User: The target is a DUF995 domain-containing protein from Paracoccaceae.

Target sequence: MRALVALALLPGSALAETPLSAAEFEARSTGRTMTYARDGAVWGREQYLADRRVIWAFEGEACKYGAWQEPQPGLICFAYDDAPQDPSCWRFFDRSGKLFAQSEAAPEAGMLAVVEETPKGMVCGGLGA

Starting nanobody: QVQLVESGGGSVQAGGSLRLSCAASGQFLRFPLVGWFRQAPGKEREGVAALRTIEGKTYYADSVKGRFTVSLDNAKNTVYLQMNSLKPEDTALYYCAASRKGGDFTFSNGKYDYWGQGTQVTVSA

A model of the two together, with the target as the first chain:
């Protein structure tokens, strides 16, 4: 009986990270408000509501209301009421419990990271200041 | 210190095309918002086009929609403004600008931290 020791020839493909499915993303996000940042700068916050509805605000700006869909497996697209025909599409990755978002249209720009999340709703109307 | 340098301006007849380029001393992908502005003699500087780099979205002034396209070539670290169907009204000094902060699209000059010196575009009838 010979032991199989020829296990090392196949390169571990560097894991091609699999983005979250809609079901995984929905389970991870619904009921949370998440703060997204890149390079130490807050990009914005998104509150995830039932029925895939969302409230988004860029840092220091007014809230926008919208919803997300999964038009293709692993692609999460957001459409906001101020521009409903211009969706923003992202892939989300869970890296040891930390959530990252990569734009479909500009993947080379790097990822947003969720740097804070809370069950509290967003404070809209960061009026002017 | 970030420096922006525009090029590609010149003279062209109405209906023609030009492509402007903007080079930067830093990587454009690290500027969340990049814009093109223009100023005609005797007029205020106005926004033309903007690019939000992290998501690849673009925004245009109504006067140029469908004729102008802003883009980023990351391999060349260059932002372009492709201008088609040029009109005499497009005659202006064109500026590239960049912001350290993201946000919704705006042509407010105060949003943009870095500016080039401009390149002249002249469109004759």
């Amino acid at each position: 009986m010979r032991a199989l020791v020829a296990l090392a020839l196949l390169p571990g493909s560097a894991l091609a990270e699999t983005p979250l499915s809609a079901a995984e993303f929905e389970a991870r996000s619904t009921g949370r408000t998440m703060t997204y940042a890149r390079d130490g700068a807050v990009w914005g916050r998104e509150q995830y509501l039932a029925d895939r509805r969302v409230i988004w605000a860029f840092e220091g700006e007014a809230c926008k209301y919208g919803a997300w869909q999964e038009p293709q497996p692993g692609l999460i697209c957001f459409a906001y009421d101020d521009a409903p025909q211009d969706p923003s599409c992202w892939r989300f990755f869970d890296r040891s419990g930390k959530l990252f978002a990569q734009s479909e249209a500009a993947p080379e720009a790097g990822m947003l990271a969720v740097v804070e999340e809370t069950p509290k709703g967003m404070v809209c109307g960061g009026l002017g200041a | 210190q970030v420096q922006l340098v525009e090029s590609g301006g010149g003279s062209v007849q109405a209906g023609g095309s030009l492509r402007l380029s903007c080079a930067a001393s830093g990587q454009f992908l690290r500027f969340p918002l990049v814009g093109w502005f223009r100023q005609a003699p005797g007029k205020e500087r106005e926004g033309v086009a903007a690019l939000r780099t992290i998501e690849g979205k673009t925004y245009y002034a109504d006067s140029v929609k469908g004729r102008f396209t802003v883009s980023l070539d990351n391999a060349k670290n260059t932002v372009y403004l492709q201008m088609n169907s040029l009109k005499p009204e497009d005659t202006a000094l064109y500026y590239c600008a960049a912001s350290r902060k993201g946000g919704d699209f705006t042509f407010s000059n105060g949003k943009y931290d870095y500016w080039g010196q401009g390149t002249q575009v002249t469109v004759s009838a």

All structures and binding effects here are computed, not measured.

Classify the predicted effect of L29I, numbering sequentially along the nanobody: is binding increased, decreased or unchanged?

Reply: Increased, so this variant becomes the parent sequence. In CDR1, isoleucine keeps leucine's backbone hydrogen bond to target R38 and its packing against target E108 and A109. Nearby, binder R30 gains a backbone hydrogen bond to R38, but binder E55 loses its bonds to target S88 and S103. These mixed changes don't clearly explain the gain.

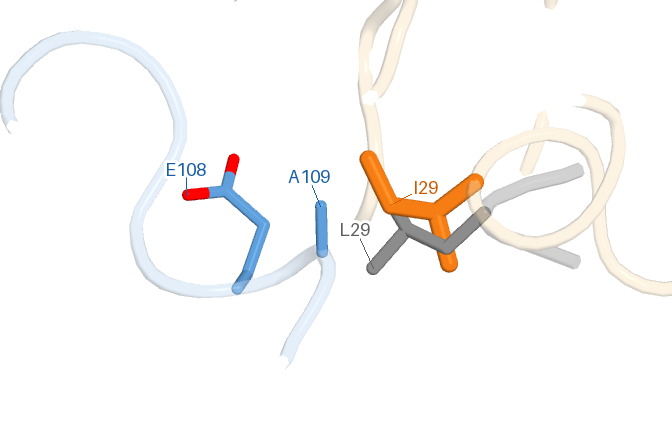
L29I beside target E108 and A109, with the old side chain gray, the new one orange and target residues blue. The close-ups each come from a single predicted structure, whose polar contacts are dashed; the text follows the consensus of the predictions, so the two can differ.

User: What is the expected binding outcome of G103F?

Reply: Likely impaired, so G103 stays. At this CDR3 position, glycine and phenylalanine both only graze target F58 and E61, leaving the decline unexplained.

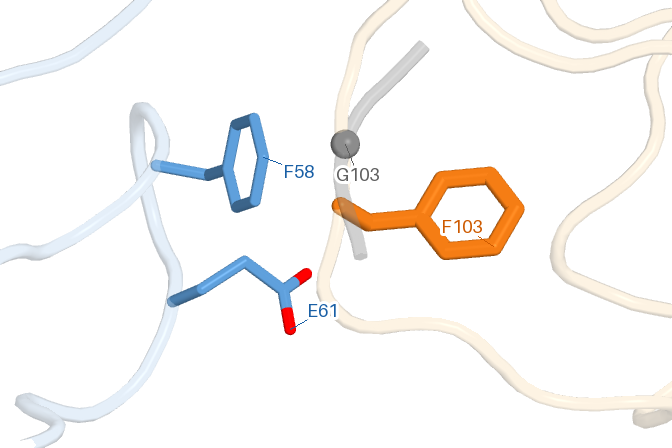
G103F with target F58 and E61.

User: Is the I29S variant predicted to bind worse than the parent sequence?

Reply: Yes, far worse, and I29 stays. Serine keeps the backbone hydrogen bond to target R38 but no longer rests against target E108 and A109. Binder R30 also loses its backbone bond to R38 and its salt bridge with target D39. A larger, nonpolar side chain probably both supplies packing and steadies its neighbor.

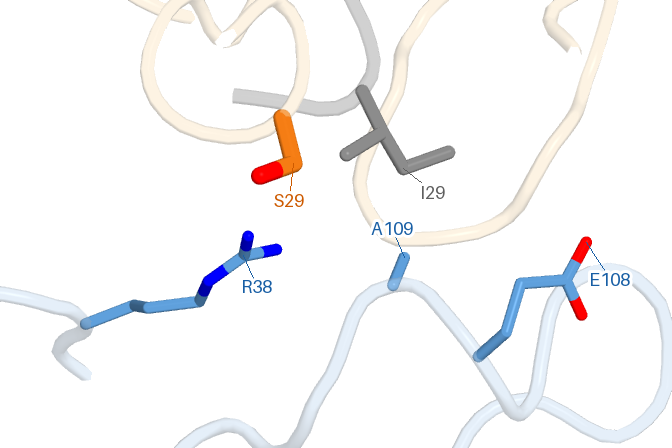
I29S with target R38, E108 and A109.

User: For predicted binding, is G102I an upgrade or a downgrade?

Reply: A large downgrade, so it is dropped. The CDR3 glycine only brushes target E61, whereas isoleucine packs against target W43 and F58. However, binder R52, I54 and N74 lose contact with target F58, W90 and E108, respectively. The branched side chain may make room for itself at their expense.

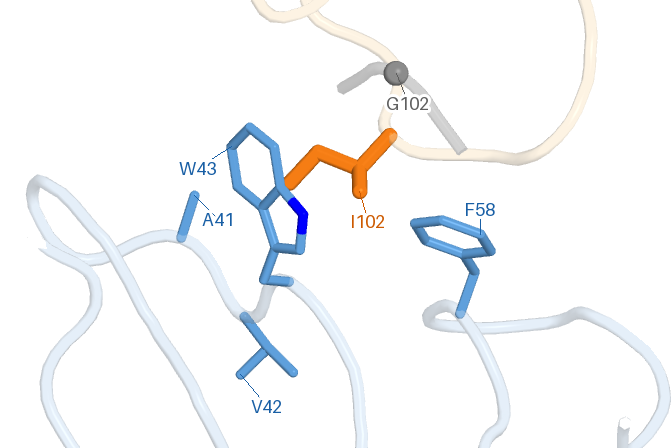
G102I with target A41, V42, W43 and F58.

User: Does the G102P variant retain less predicted affinity than the parent sequence?

Reply: No, it holds more, and G102P joins L29I in the parent sequence. Where glycine made little contact, proline lies against target W43. Binder P32 also regains W43, and binder I54 trades target R38 for A109. Proline's compact ring may suit the aromatic surface and stiffen the loop without the disruption isoleucine brings.

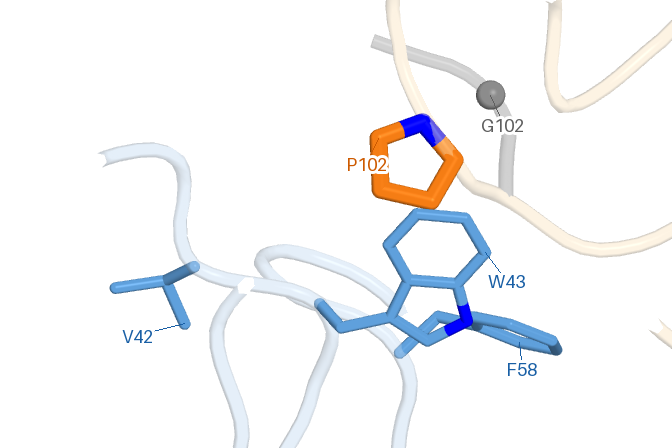
G102P with target V42, W43 and F58.

User: Is computed binding increased, decreased or unchanged with K57S?

Reply: Sharply decreased, so K57 stays. This CDR2 lysine forms a salt bridge with target D86, hydrogen bonds to the backbone of target D86 and P87, and packs against D86 and S88. Serine is short and neutral, which plausibly forfeits that attachment, but the variant has no reliable pose to inspect.

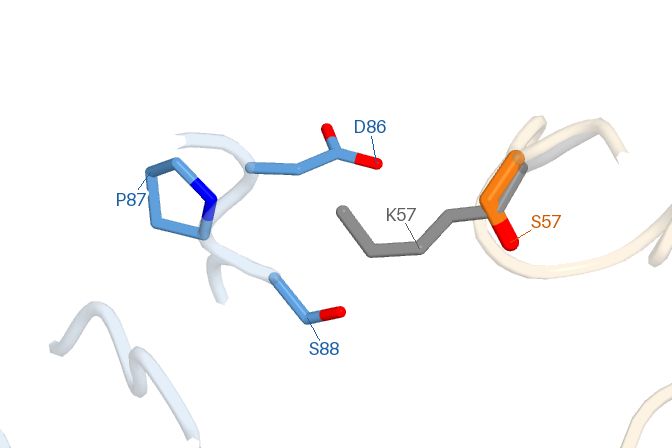
K57S laid onto the parent's pose, with target D86, P87 and S88.

User: Report the expected binding outcome of R30W.

Reply: Likely much impaired, and R30 stays. In the parent, this CDR1 arginine pairs with target D39, hydrogen bonds to the backbone of target A109, and meets target R38 through packing and a backbone bond despite their like charges. The variant cannot be placed with confidence, so lost charge and awkward bulk are only possible causes.

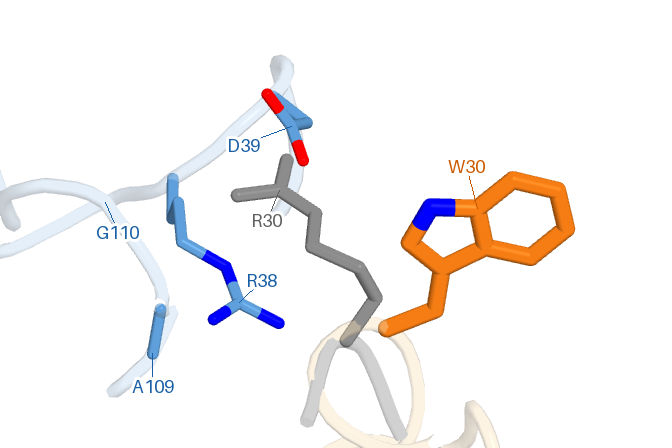
R30W laid onto the parent's pose, with target R38, D39, A109 and G110.

User: Is the K57G variant expected to bind worse than the parent sequence?

Reply: Yes, far worse, and it is set aside. Glycine has no side chain to replace lysine's salt bridge and hydrogen bonds around target D86, and it may loosen CDR2 as well. No dependable binding arrangement emerges.

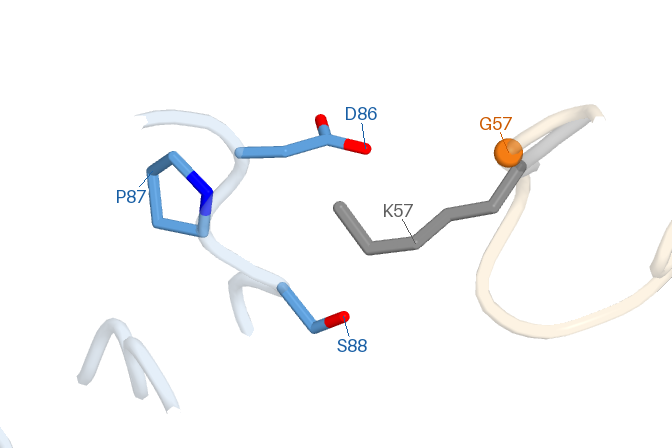
K57G laid onto the parent's pose, with target D86, P87 and S88.

User: Is K57I an upgrade or a downgrade for modelled binding?

Reply: A large downgrade, so lysine stays. Isoleucine offers hydrocarbon for packing, but its side chain can neither pair with target D86 nor donate hydrogen bonds. Its placement is again uncertain, though the result suggests that size alone cannot replace lysine.

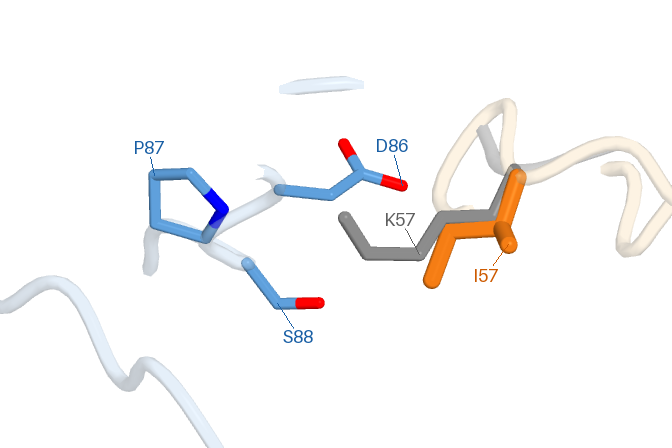
K57I laid onto the parent's pose, with target D86, P87 and S88.

User: Does the R30K variant retain less computed affinity than the parent sequence?

Reply: No, it retains about the same, and the parent keeps R30. Lysine preserves the salt bridge with target D39 and the backbone bond to target R38. Packing against R38 and the hydrogen bond to target A109 disappear, as does binder K57's bond to the backbone of target D86. Set beside R30W, this points to a flexible, positive side chain as the useful feature.

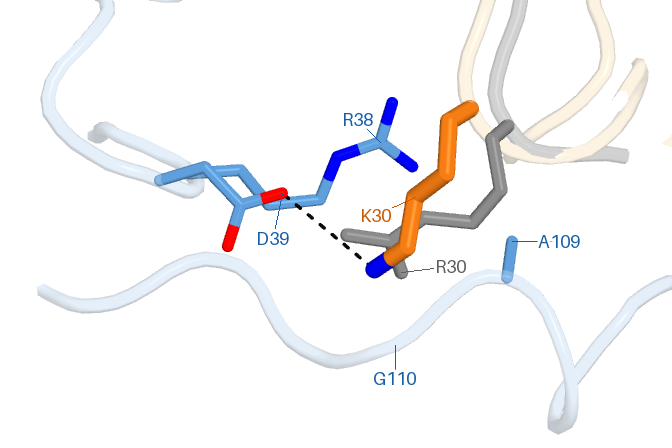
R30K with target R38, D39, A109 and G110.

User: Classify the predicted effect of I54M on binding.

Reply: Increased, and I54M enters the parent sequence. In CDR2, isoleucine sits against target W43, W90, A109 and L112, with a backbone hydrogen bond to target S103. Methionine keeps all of these and adds packing against target R38 and S103. Its longer, unbranched side chain probably fills this largely hydrophobic site more fully.

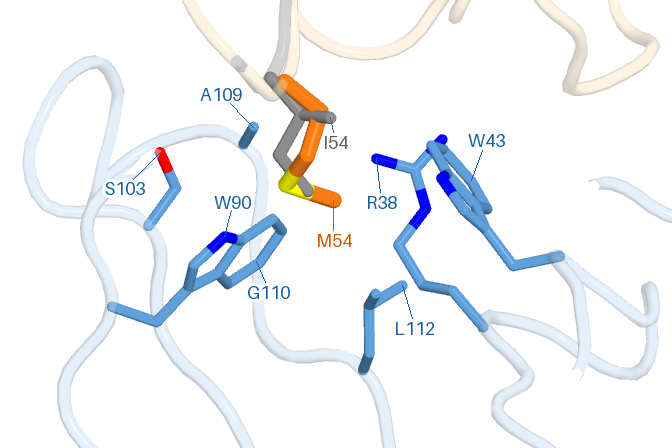
I54M with target R38, W43, W90, S103, A109, G110 and L112.

User: How is K57L expected to bind relative to the parent sequence?

Reply: Likely far more weakly, so K57 remains. Leucine lacks the charged tip that lysine presents to target D86 and P87, and the variant's pose is too uncertain to interpret. As with serine, glycine and isoleucine, losing that tip is the likely cost.

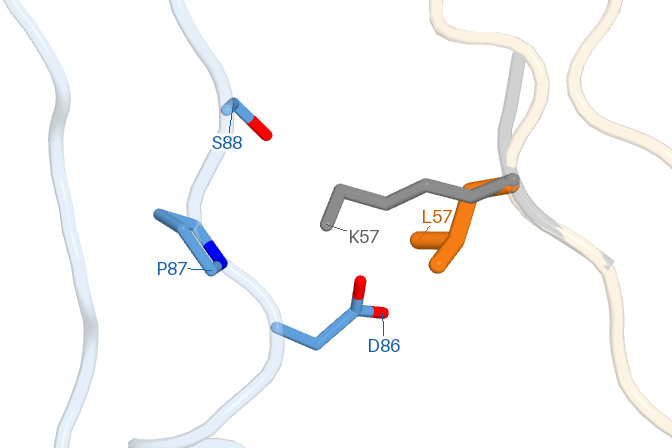
K57L laid onto the parent's pose, with target D86, P87 and S88.

User: Is the T53V variant predicted to be a worse binder than the parent sequence?

Reply: No, it is roughly equivalent, and T53 stays. Both residues merely skim target A106 from CDR2, so threonine's hydroxyl seems to contribute little. Binder M54 loses its packing against target S103 without evident penalty.

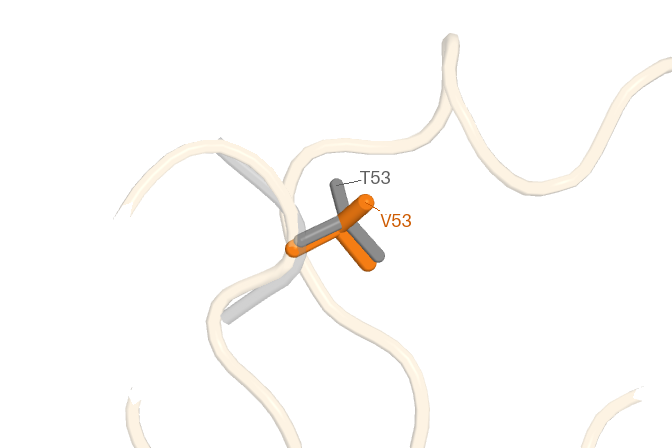
T53V, with no target residue close enough to be drawn.

User: For predicted binding, is D104W an upgrade or a downgrade?

Reply: Neither; it is a sideways move, and D104 stays. This CDR3 aspartate forms a salt bridge with target K64 but lies near the acidic target E61 and D82. Tryptophan keeps the contact with target F58 and the backbone bond to E61, and adds packing against target W56, K64 and Y80. The extra surface and relief from repulsion may roughly offset the lost salt bridge.

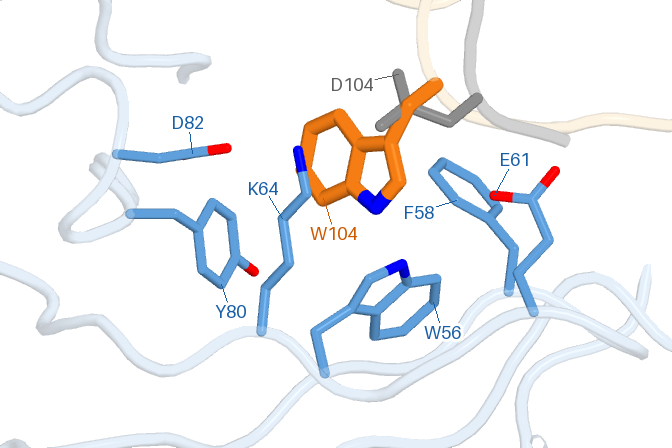
D104W with target W56, F58, E61, K64, Y80 and D82.

User: With M54 now in the nanobody, does R30K retain less predicted affinity than the parent sequence?

Reply: No, about the same, so R30 stays. Lysine again keeps the salt bridge with target D39 and the backbone bond to target R38, and this time also the hydrogen bond to target A109. Arginine's packing against R38 appears dispensable.

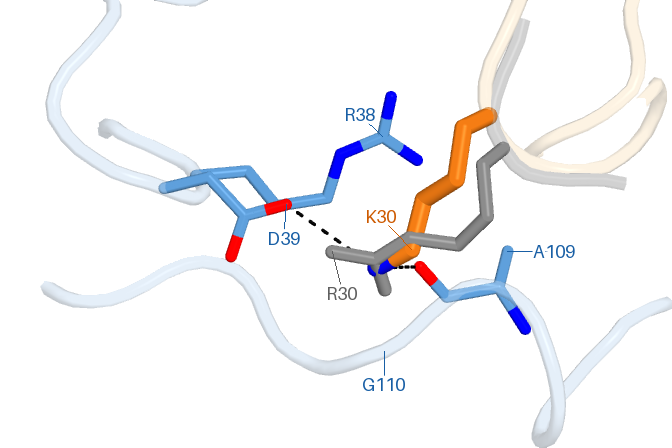
R30K beside target R38, D39, A109 and G110.

User: Which design comes out best, and what does this target want from a binder?

Reply: The best is L29I+G102P+I54M, predicted to bind far better than the starting nanobody.

Final sequence: QVQLVESGGGSVQAGGSLRLSCAASGQFIRFPLVGWFRQAPGKEREGVAALRTMEGKTYYADSVKGRFTVSLDNAKNTVYLQMNSLKPEDTALYYCAASRKPGDFTFSNGKYDYWGQGTQVTVSA

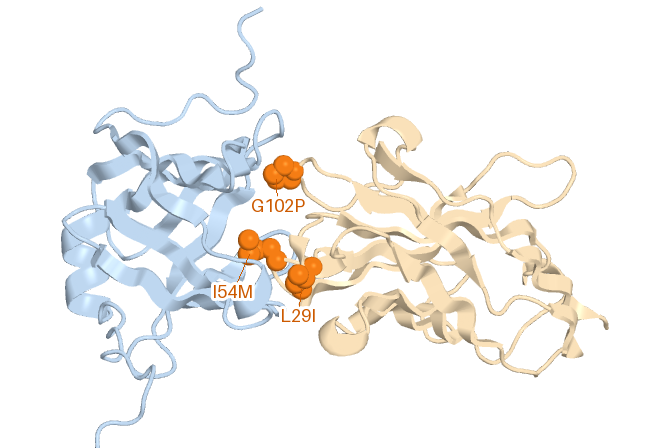
The final complex, with the target pale blue, the binder pale orange and the substituted side chains as orange spheres.

The predictions favor well-fitted nonpolar packing supported by positive side chains. Binder position 54 does best with methionine against target W43, W90 and L112, position 29 with isoleucine against target E108 and A109, and position 102 with proline against W43. Position 57 favors lysine for the target's D86 loop, and position 30 accepts arginine or lysine opposite target D39.

Binder position 104 tolerates aspartate or tryptophan, and 53 threonine or valine. Binder P32, R52 and K111 also meet target W43, F58 and E61, respectively, though no substitution tests them.

The predictions disfavor neutral replacements for binder K57, tryptophan at 30, serine at 29, isoleucine at 102 and phenylalanine at 103. Extra hydrophobic bulk appears to help only where its shape fits and the salt bridges to target D39 and D86 survive.